# A nanobody interface with a putative pre-16S rRNA nuclease

A binder at this site had to cover nonpolar side chains while accommodating the charged groups beside them. The target, a putative pre-16S rRNA nuclease from Gammaproteobacteria, presented exposed strands flanked by helices and a lysine-rich loop.

Target sequence: MKKTSVVIAFDFGLKRIGCAIGQNLTNTANPLGTISNSRSGIDWNRIEQWIEEWQPDKLIIGKTKKADGSKSDLDEAINIFANKLRKKNIPVDYVDEARSSIEAREILKIKRRIGSNKKIKKEMIDAISASIIAERWLKYNN

Starting nanobody (VHH): EVQLVESGGGVVQPGGSLRLSCVASRIIFDLLYMAWYRQTPGNQRDWLATIALFGLTNYADSVKGRFTVSRDNAKNTVYLQMNSLRPEDTALYYCRDRDHDYWGQGTLVTVSS

The predicted pose of the binder on its target:
């Protein structure tokens, strides 16, 4: 019998980090929010609040892999972020994000859920991208 | 600036029901992660329920099974359906934007015979 599990996924960027929660039982994901990765640093308090509330079994980071096997320009920053996450004693895993853009179809789905007349803010897109990362992890590992 | 306005409070008998609303009064709906809290005099605000953008919910044990949080994204509104109300549910009820840490002014619920 498959255990119920909860994951928090991150779409890590140099300027912003999108965050989402995924649930194994329903095989669904929800965007939670976006935090700034500014000169003043990452808002770890926000991340810790999400971890405390949802008690995830695993943390997921989207990772871009170039076709030639070389590392992306973000790899060092992602590794630093992942190591800080690992200090919370929750396993960290990766999802290969081969194409990072939100597809037109996903944009239309979002507009149906929030009303077709509304402009979607950039920070909402980042959080939704994290939910896609969570969905991919769930699909691959279930 | 985002302003949250709670409504729907009132006086109700034990065992009764109320539905609270929380409306965002600004031009773009971006309330990804919303919650309800309540407060009695002299106490801190207690978390009751959370709802994410696409309907994932979580509840405090004290209200699980009696309270239901929901949202209408087209109307920028979050709801709290409160059933089987008890005198200890008497409190000032607040909604909160967890992502931006905005609070409403509260709506009073009184449960008395």
């Amino acid at each position: 019998m498959k255990k119920t599990s909860v994951v928090i996924a991150f779409d890590f960027g140099l300027k912003r980090i999108g965050c989402a929660i995924g649930q194994n039982l329903t095989n669904t994901a929800n965007p939670l929010g976006t935090i700034s990765n500014s000169r003043s640093g990452i808002d770890w308090n926000r991340i810790e609040q999400w971890i405390e509330e949802w008690q995830p079994d695993k943390l997921i980071i989207g990772k871009t892999k170039k076709a030639d096997g070389s590392k992306s320009d973000l790899d060092e920053a992602i590794n630093i972020f992942a190591n800080k996450l690992r200090k919370k004693n929750i396993p960290v895993d990766y999802v290969d994000e081969a194409r990072s853009s939100i597809e037109a179809r996903e944009i239309l789905k979002i507009k149906r859920r929030i009303g077709s007349n509304k402009k979607i803010k950039k920070e909402m897109i980042d959080a939704i991208s994290a939910s896609i990362i969570a969905e991919r992890w769930l699909k691959y590992n279930n | 600036e985002v302003q949250l306005v709670e409504s729907g409070g009132g006086v109700v008998q034990p065992g009764g029901s109320l539905r609270l609303s929380c409306v965002a009064s600004r031009i773009i709906f971006d309330l990804l992660y919303m919650a309800w809290y309540r407060q009695t005099p002299g106490n801190q605000r207690d978390w009751l329920a959370t709802i994410a953008l696409f309907g994932l919910t979580n509840y405090a044990d004290s209200v699980k099974g009696r309270f239901t949080v929901s949202r209408d994204n087209a109307k920028n509104t979050v709801y709290l359906q409160m059933n089987s109300l008890r005198p200890e549910d008497t409190a000032l009820y607040y909604c909160r934007d967890r992502d931006h840490d905005y609070w409403g002014q509260g709506t009073l619920v009184t449960v008395s015979s």

All structures and binding changes were computational predictions, with none measured in the laboratory. Each mutant was compared with its parent, the best design up to that point. Numbering ran sequentially along each chain rather than following an antibody scheme, and residues belong to the binder unless marked as the target's.

## CDR1 and CDR2 around the target's strands

The first mutant combined I28E and L53I. In CDR1, I28 had rested against target K121, while L53 in CDR2 had packed on target P31 and I114. Predicted binding was greatly reduced. No reliable pose emerged, and neither the added charge nor the altered branching could be singled out.

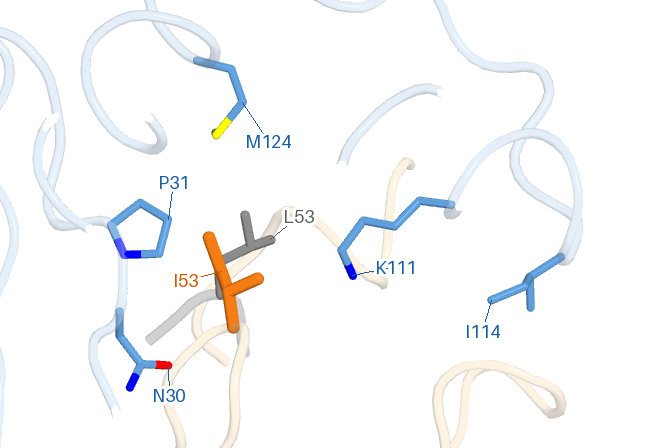
L53I near target P31 and I114, with the old side chain in gray, the new one in orange and target residues in blue. The close-ups each come from a single predicted structure, whose polar contacts are dashed; the discussion ignores those that don't recur across predictions.

L32A and T50E replaced a leucine lying against target L32 and M124 and a threonine hydrogen-bonded to target E53. Predicted affinity fell sharply. The complex could not be placed with confidence; lost nonpolar bulk and repulsion between glutamates were both plausible causes.

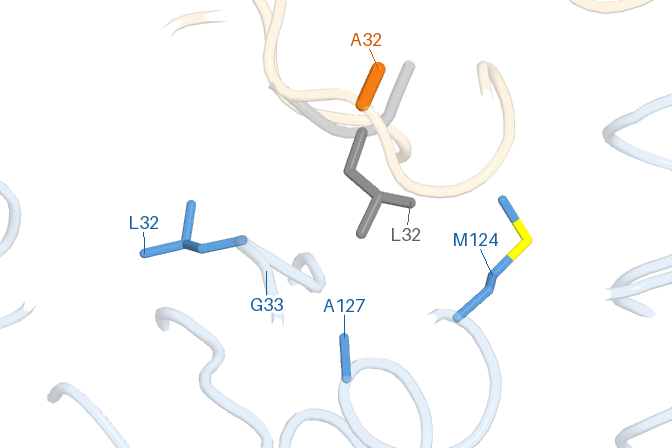
L32A near target L32 and M124, with the mutant laid onto the parent's pose.

F54L removed a CDR2 ring that had contacted target N30, P31 and R113. The modelled interaction became weaker. The pose was uncertain, but a flat ring may have covered the proline and arginine better than leucine could.

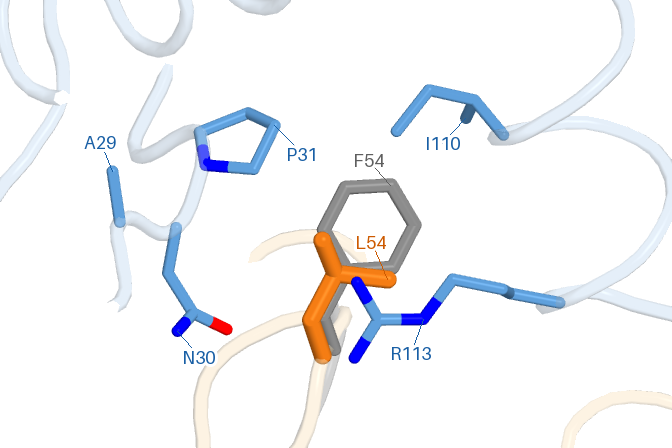
F54L beside target N30, P31 and R113.

L32V alone shortened the side chain touching target L32 and M124. A large drop in predicted affinity followed. Although no dependable pose was available, valine's shorter reach suggested that nonpolar character was not enough here.

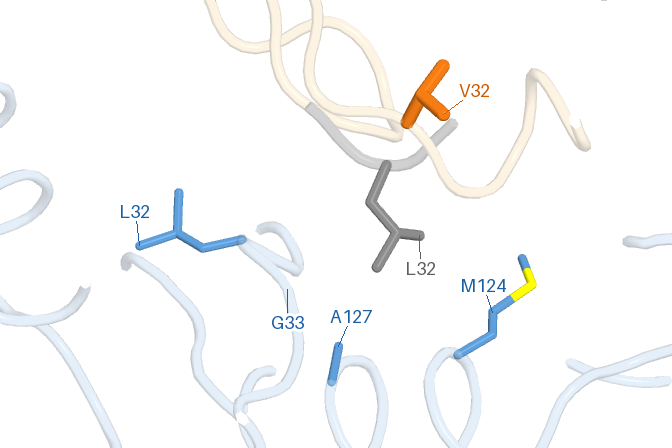
L32V beside target L32 and M124.

## CDR1 between the helices and the lysine-rich loop

F29Y was paired with Y33E. F29 had touched target K118, and Y33 had packed on target L32 and W54 while hydrogen-bonding to target E53 and W54. Predicted binding improved, and this mutant became the parent. E33 formed a salt bridge with target R46 and hydrogen bonds with target W50 and W54, which may have outweighed its proximity to the like charge of target E53. Y29 lay against target K121, and D30 shifted from that lysine to target I114 and S116. The credit could not be divided between the swaps.

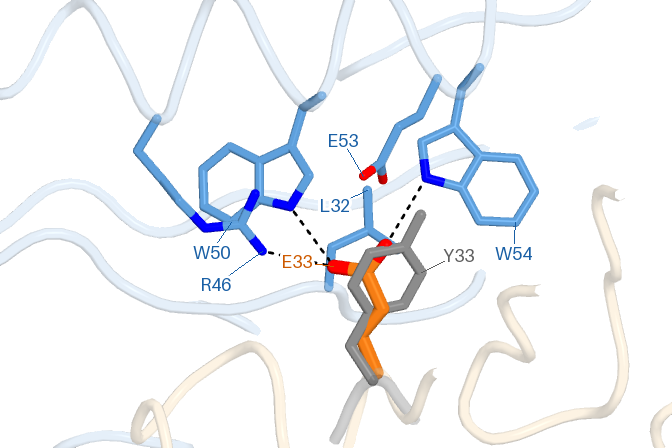
Y33E among target R46, W50, E53 and W54.

I28T and D30I changed an isoleucine that only grazed target K118 and K119 and the aspartate now contacting target I114 and S116. The modelled interaction weakened greatly. Without a credible pose, the contacts offered no explanation.

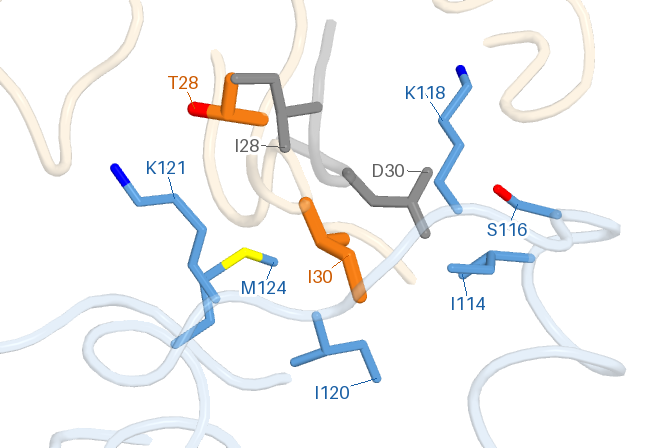
D30I and I28T near target I114, S116 and K118, with the mutant laid onto the parent's pose.

## CDR2 on the strands and CDR1 along the loop

A52L enlarged a CDR2 residue that had packed only on target N30. Predicted affinity rose, and the swap was carried forward. Leucine kept that contact and also reached target L32 and W54, while E33 gave up its packing on target L32. The larger side chain probably filled a nonpolar space that alanine had left open.

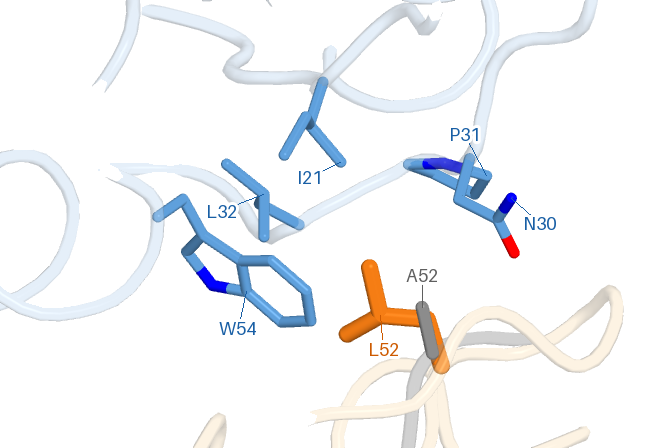
A52L beside target N30, L32 and W54.

Y29F and D30L came next. In the current parent, Y29 lay on target K121 and M124, and D30 touched target I114 and formed a salt bridge with target K118. Predicted binding was essentially unchanged, so the parent was retained. F29 kept the tyrosine's contacts and added target K119. L30 packed on target I114, K118, I120 and M124 and made a main-chain hydrogen bond with target K119. The new packing may have offset the lost salt bridge, and the tyrosine hydroxyl appeared dispensable in this pairing.

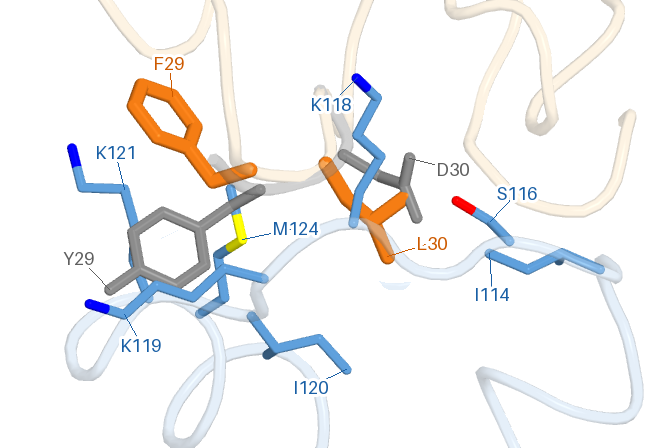
D30L and Y29F near target I114, K118, I120, K121 and M124.

Y29T with L53K exchanged the ring on target K121 and M124 and the leucine on target P31 and I114. Predicted affinity fell steeply. T29 held no consistent contact, K53 merely brushed the surface, and both D30 and N73 lost target I114. Threonine was probably too short, and lysine may have been ill suited to a nonpolar patch.

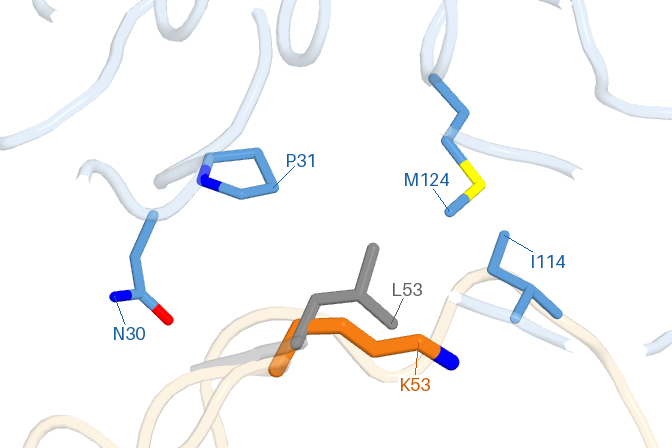
L53K near target N30, P31, I114 and M124.

D30I returned, now with L56M. D30 had contacted target I114 and K118, and L56 in CDR2 had packed on target I21, Q23 and W54. The modelled interaction grew stronger, making this the new parent. M56 kept the leucine's partners, while I30 nestled among target I114, K118, I120 and M124 and formed a main-chain hydrogen bond with target K119. S25, I27 and N73 gained backbone hydrogen bonds involving the same target loop. Burial of I30 may have seated that loop, although neither swap was tested alone. The earlier loss with D30I may thus have reflected I28T or the absence of L52.

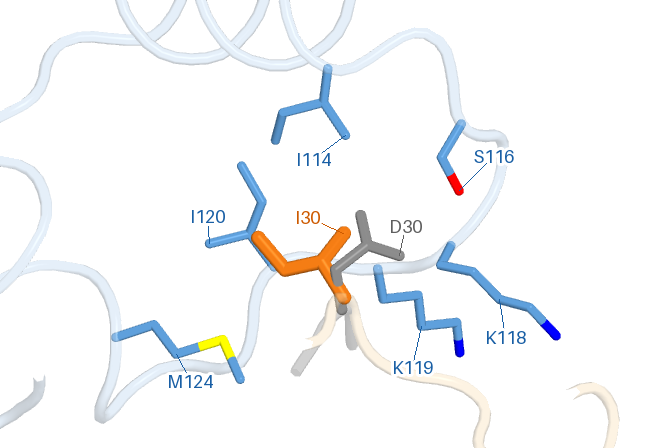
D30I among target I114, K118, K119, I120 and M124.

## Side chains facing target K121, P31 and M124

Y29V removed the ring that now lay along target K119 and K121. Predicted binding was severely reduced. No trustworthy pose was found, but the result suggested that a small branched residue could not replace a ring against the lysines' hydrocarbon stems.

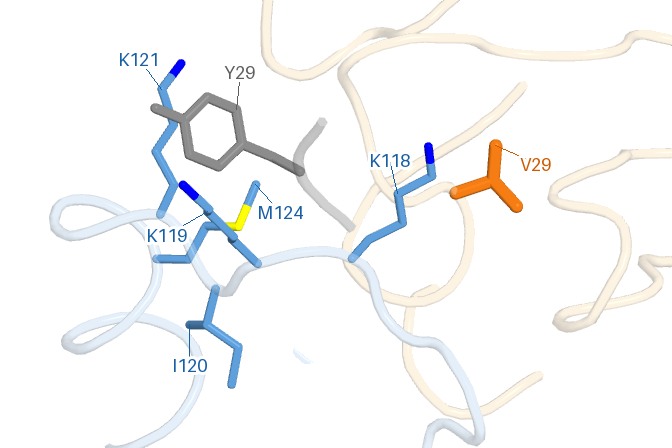
Y29V near target K119 and K121, with the mutant laid onto the parent's pose.

Y29N and L53M altered the same tyrosine and the leucine that packed on target P31 and I114 and made a backbone hydrogen bond with target N30. Predicted affinity declined. M53 preserved the packing but not that bond, and N29 scarcely reached target K121. S25, I27 and I28 lost their hydrogen bonds to the target loop, so a loosened CDR1 may have contributed.

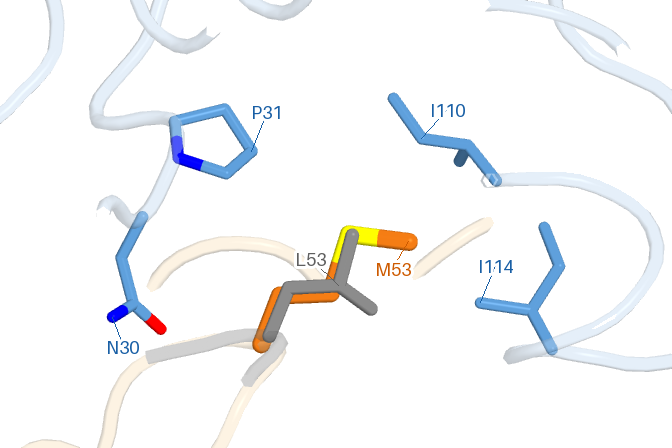
L53M beside target N30, P31 and I114.

I28L and L32K affected a residue bonded through its main chain to target K119 and a leucine now resting on target P31 and M124. The modelled interaction was much weaker. L28 retained the main-chain bond, whereas K32 kept target M124 but lost target P31. Placing a charge on this nonpolar surface seemed the likelier cause.

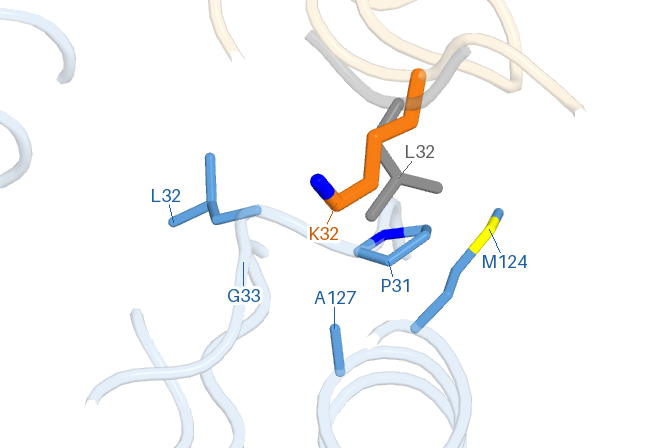
L32K near target P31, L32 and M124.

L53Y by itself put a ring in place of the leucine contacting target N30, P31 and I114. Predicted binding was reduced. Of those partners, tyrosine kept only target I114, and the hydrogen bonds to target K118 passed from S25 and I27 to N73 and N76. The ring probably fitted poorly between the strand and the helix.

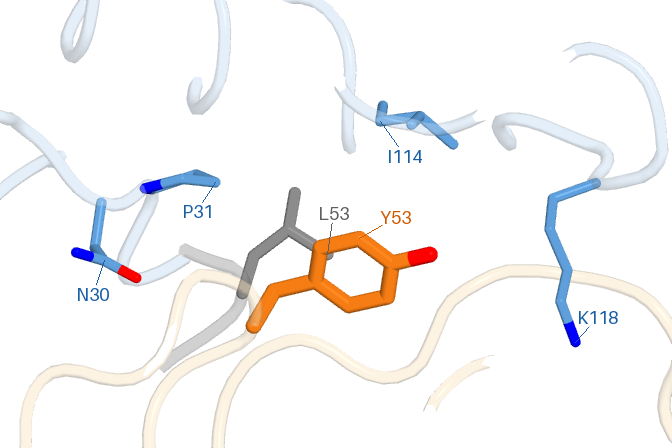
L53Y near target N30, P31, I114 and K118.

## The strands and the edges of the nonpolar surface

Y29W and L52F enlarged the residues lying, respectively, on target K119 and K121 and on target N30, L32 and W54. Predicted affinity dropped markedly. Both rings kept those partners, but E33 lost its salt bridge to target R46 and its hydrogen bond to target W50. Extra bulk at either position may have displaced these polar contacts.

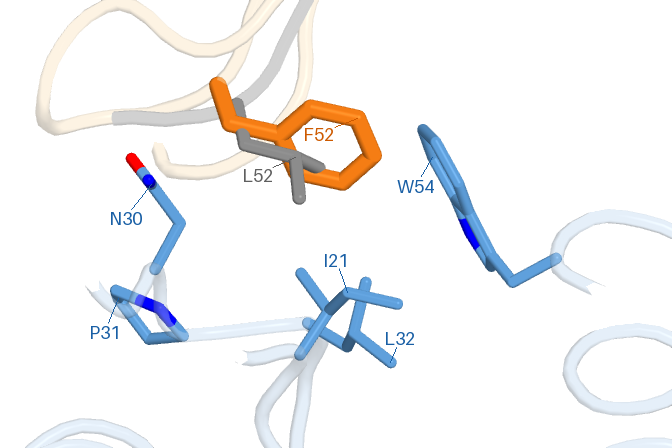
L52F beside target N30, L32 and W54.

L32F accompanied T50W. L32 had covered target P31 and M124, while T50 had hydrogen-bonded to target E53 and touched target W54. The result was a far weaker modelled interaction. F32 retained the leucine's contacts, but W50 packed on target E53 and W54 without the hydrogen bond, and W47 lost target E53. Crowding or the missing hydroxyl could have been responsible.

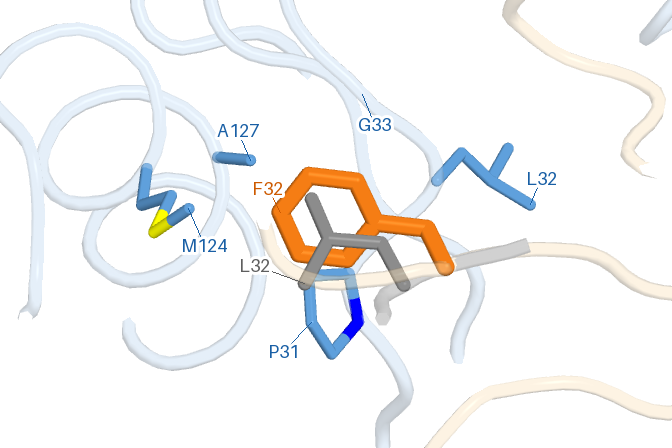
L32F beside target P31 and M124.

L52P replaced the leucine spanning target N30, L32 and W54. Predicted binding was heavily reduced. The pose was unresolved; proline would have shortened the reach and may also have distorted CDR2.

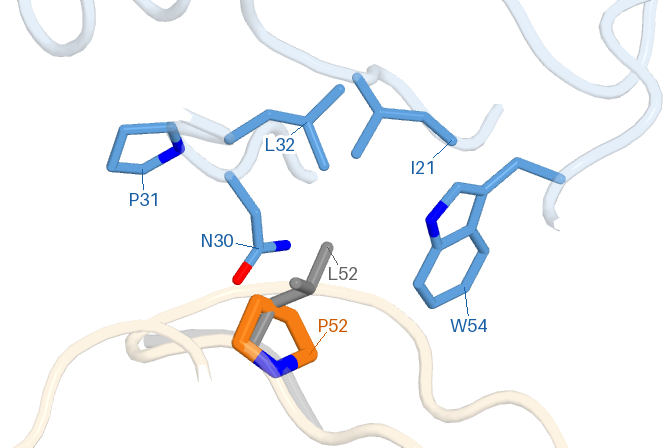
L52P near target N30, L32 and W54, with the mutant laid onto the parent's pose.

Y29I and F54H changed the tyrosine along target K119 and K121 and the phenylalanine over target N30, P31, R113 and I114. Predicted affinity fell a long way. No reliable complex was obtained, though the loss agreed with earlier single swaps that removed either six-membered ring.

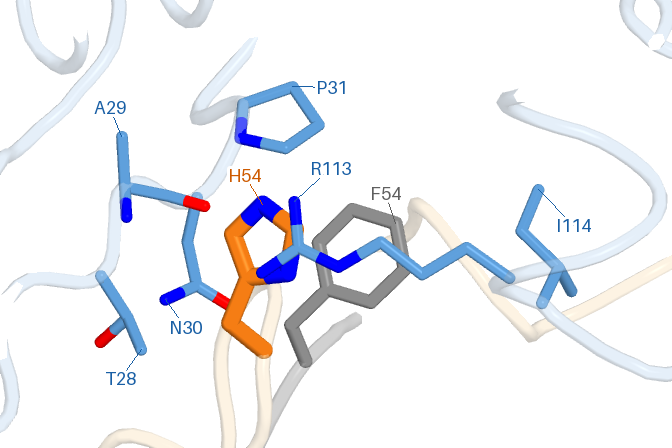
F54H near target N30, P31, R113 and I114, with the mutant laid onto the parent's pose.

## The interface as a whole

The best design carried F29Y, D30I, Y33E, A52L and L56M. Its predicted binding was much stronger than that of the starting nanobody, and its interface was modelled with confidence.

Final sequence: EVQLVESGGGVVQPGGSLRLSCVASRIIYILLEMAWYRQTPGNQRDWLATILLFGMTNYADSVKGRFTVSRDNAKNTVYLQMNSLRPEDTALYYCRDRDHDYWGQGTLVTVSS

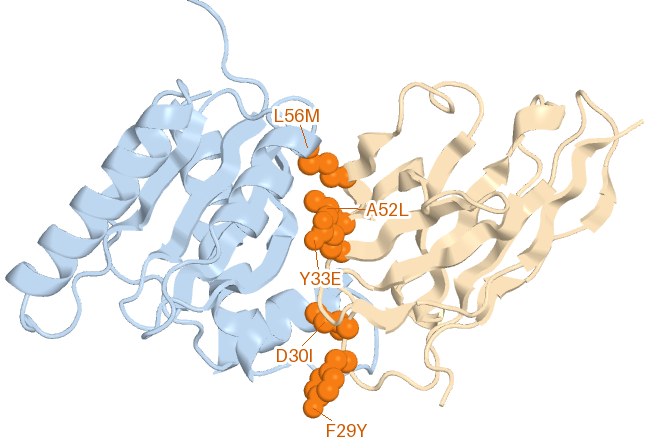
The final complex, with the target in pale blue, the binder in pale orange and side chains differing from the start as orange spheres.

The predictions favored closely fitted nonpolar side chains at the center: leucine at binder position 32 against target P31 and M124, at 52 against target L32 and W54, and at 53 against target P31 and I114. On the loop side, they favored phenylalanine at 54 by target R113 and tyrosine, or possibly phenylalanine, at 29 along target K119 and K121. Isoleucine at 30 by target I114 and I120, methionine at 56 by target I21 and W54, and glutamate at 33 facing target R46 and W50 were supported only as parts of paired swaps. Threonine at 50 supplied a hydrogen bond to target E53.

Single swaps argued against shortening position 32, valine at 29, proline at 52, tyrosine at 53 and leucine at 54. Paired swaps added less certain warnings against lysine at 32 or 53, glutamate at 50, and bulkier rings at 29, 32, 50 or 52.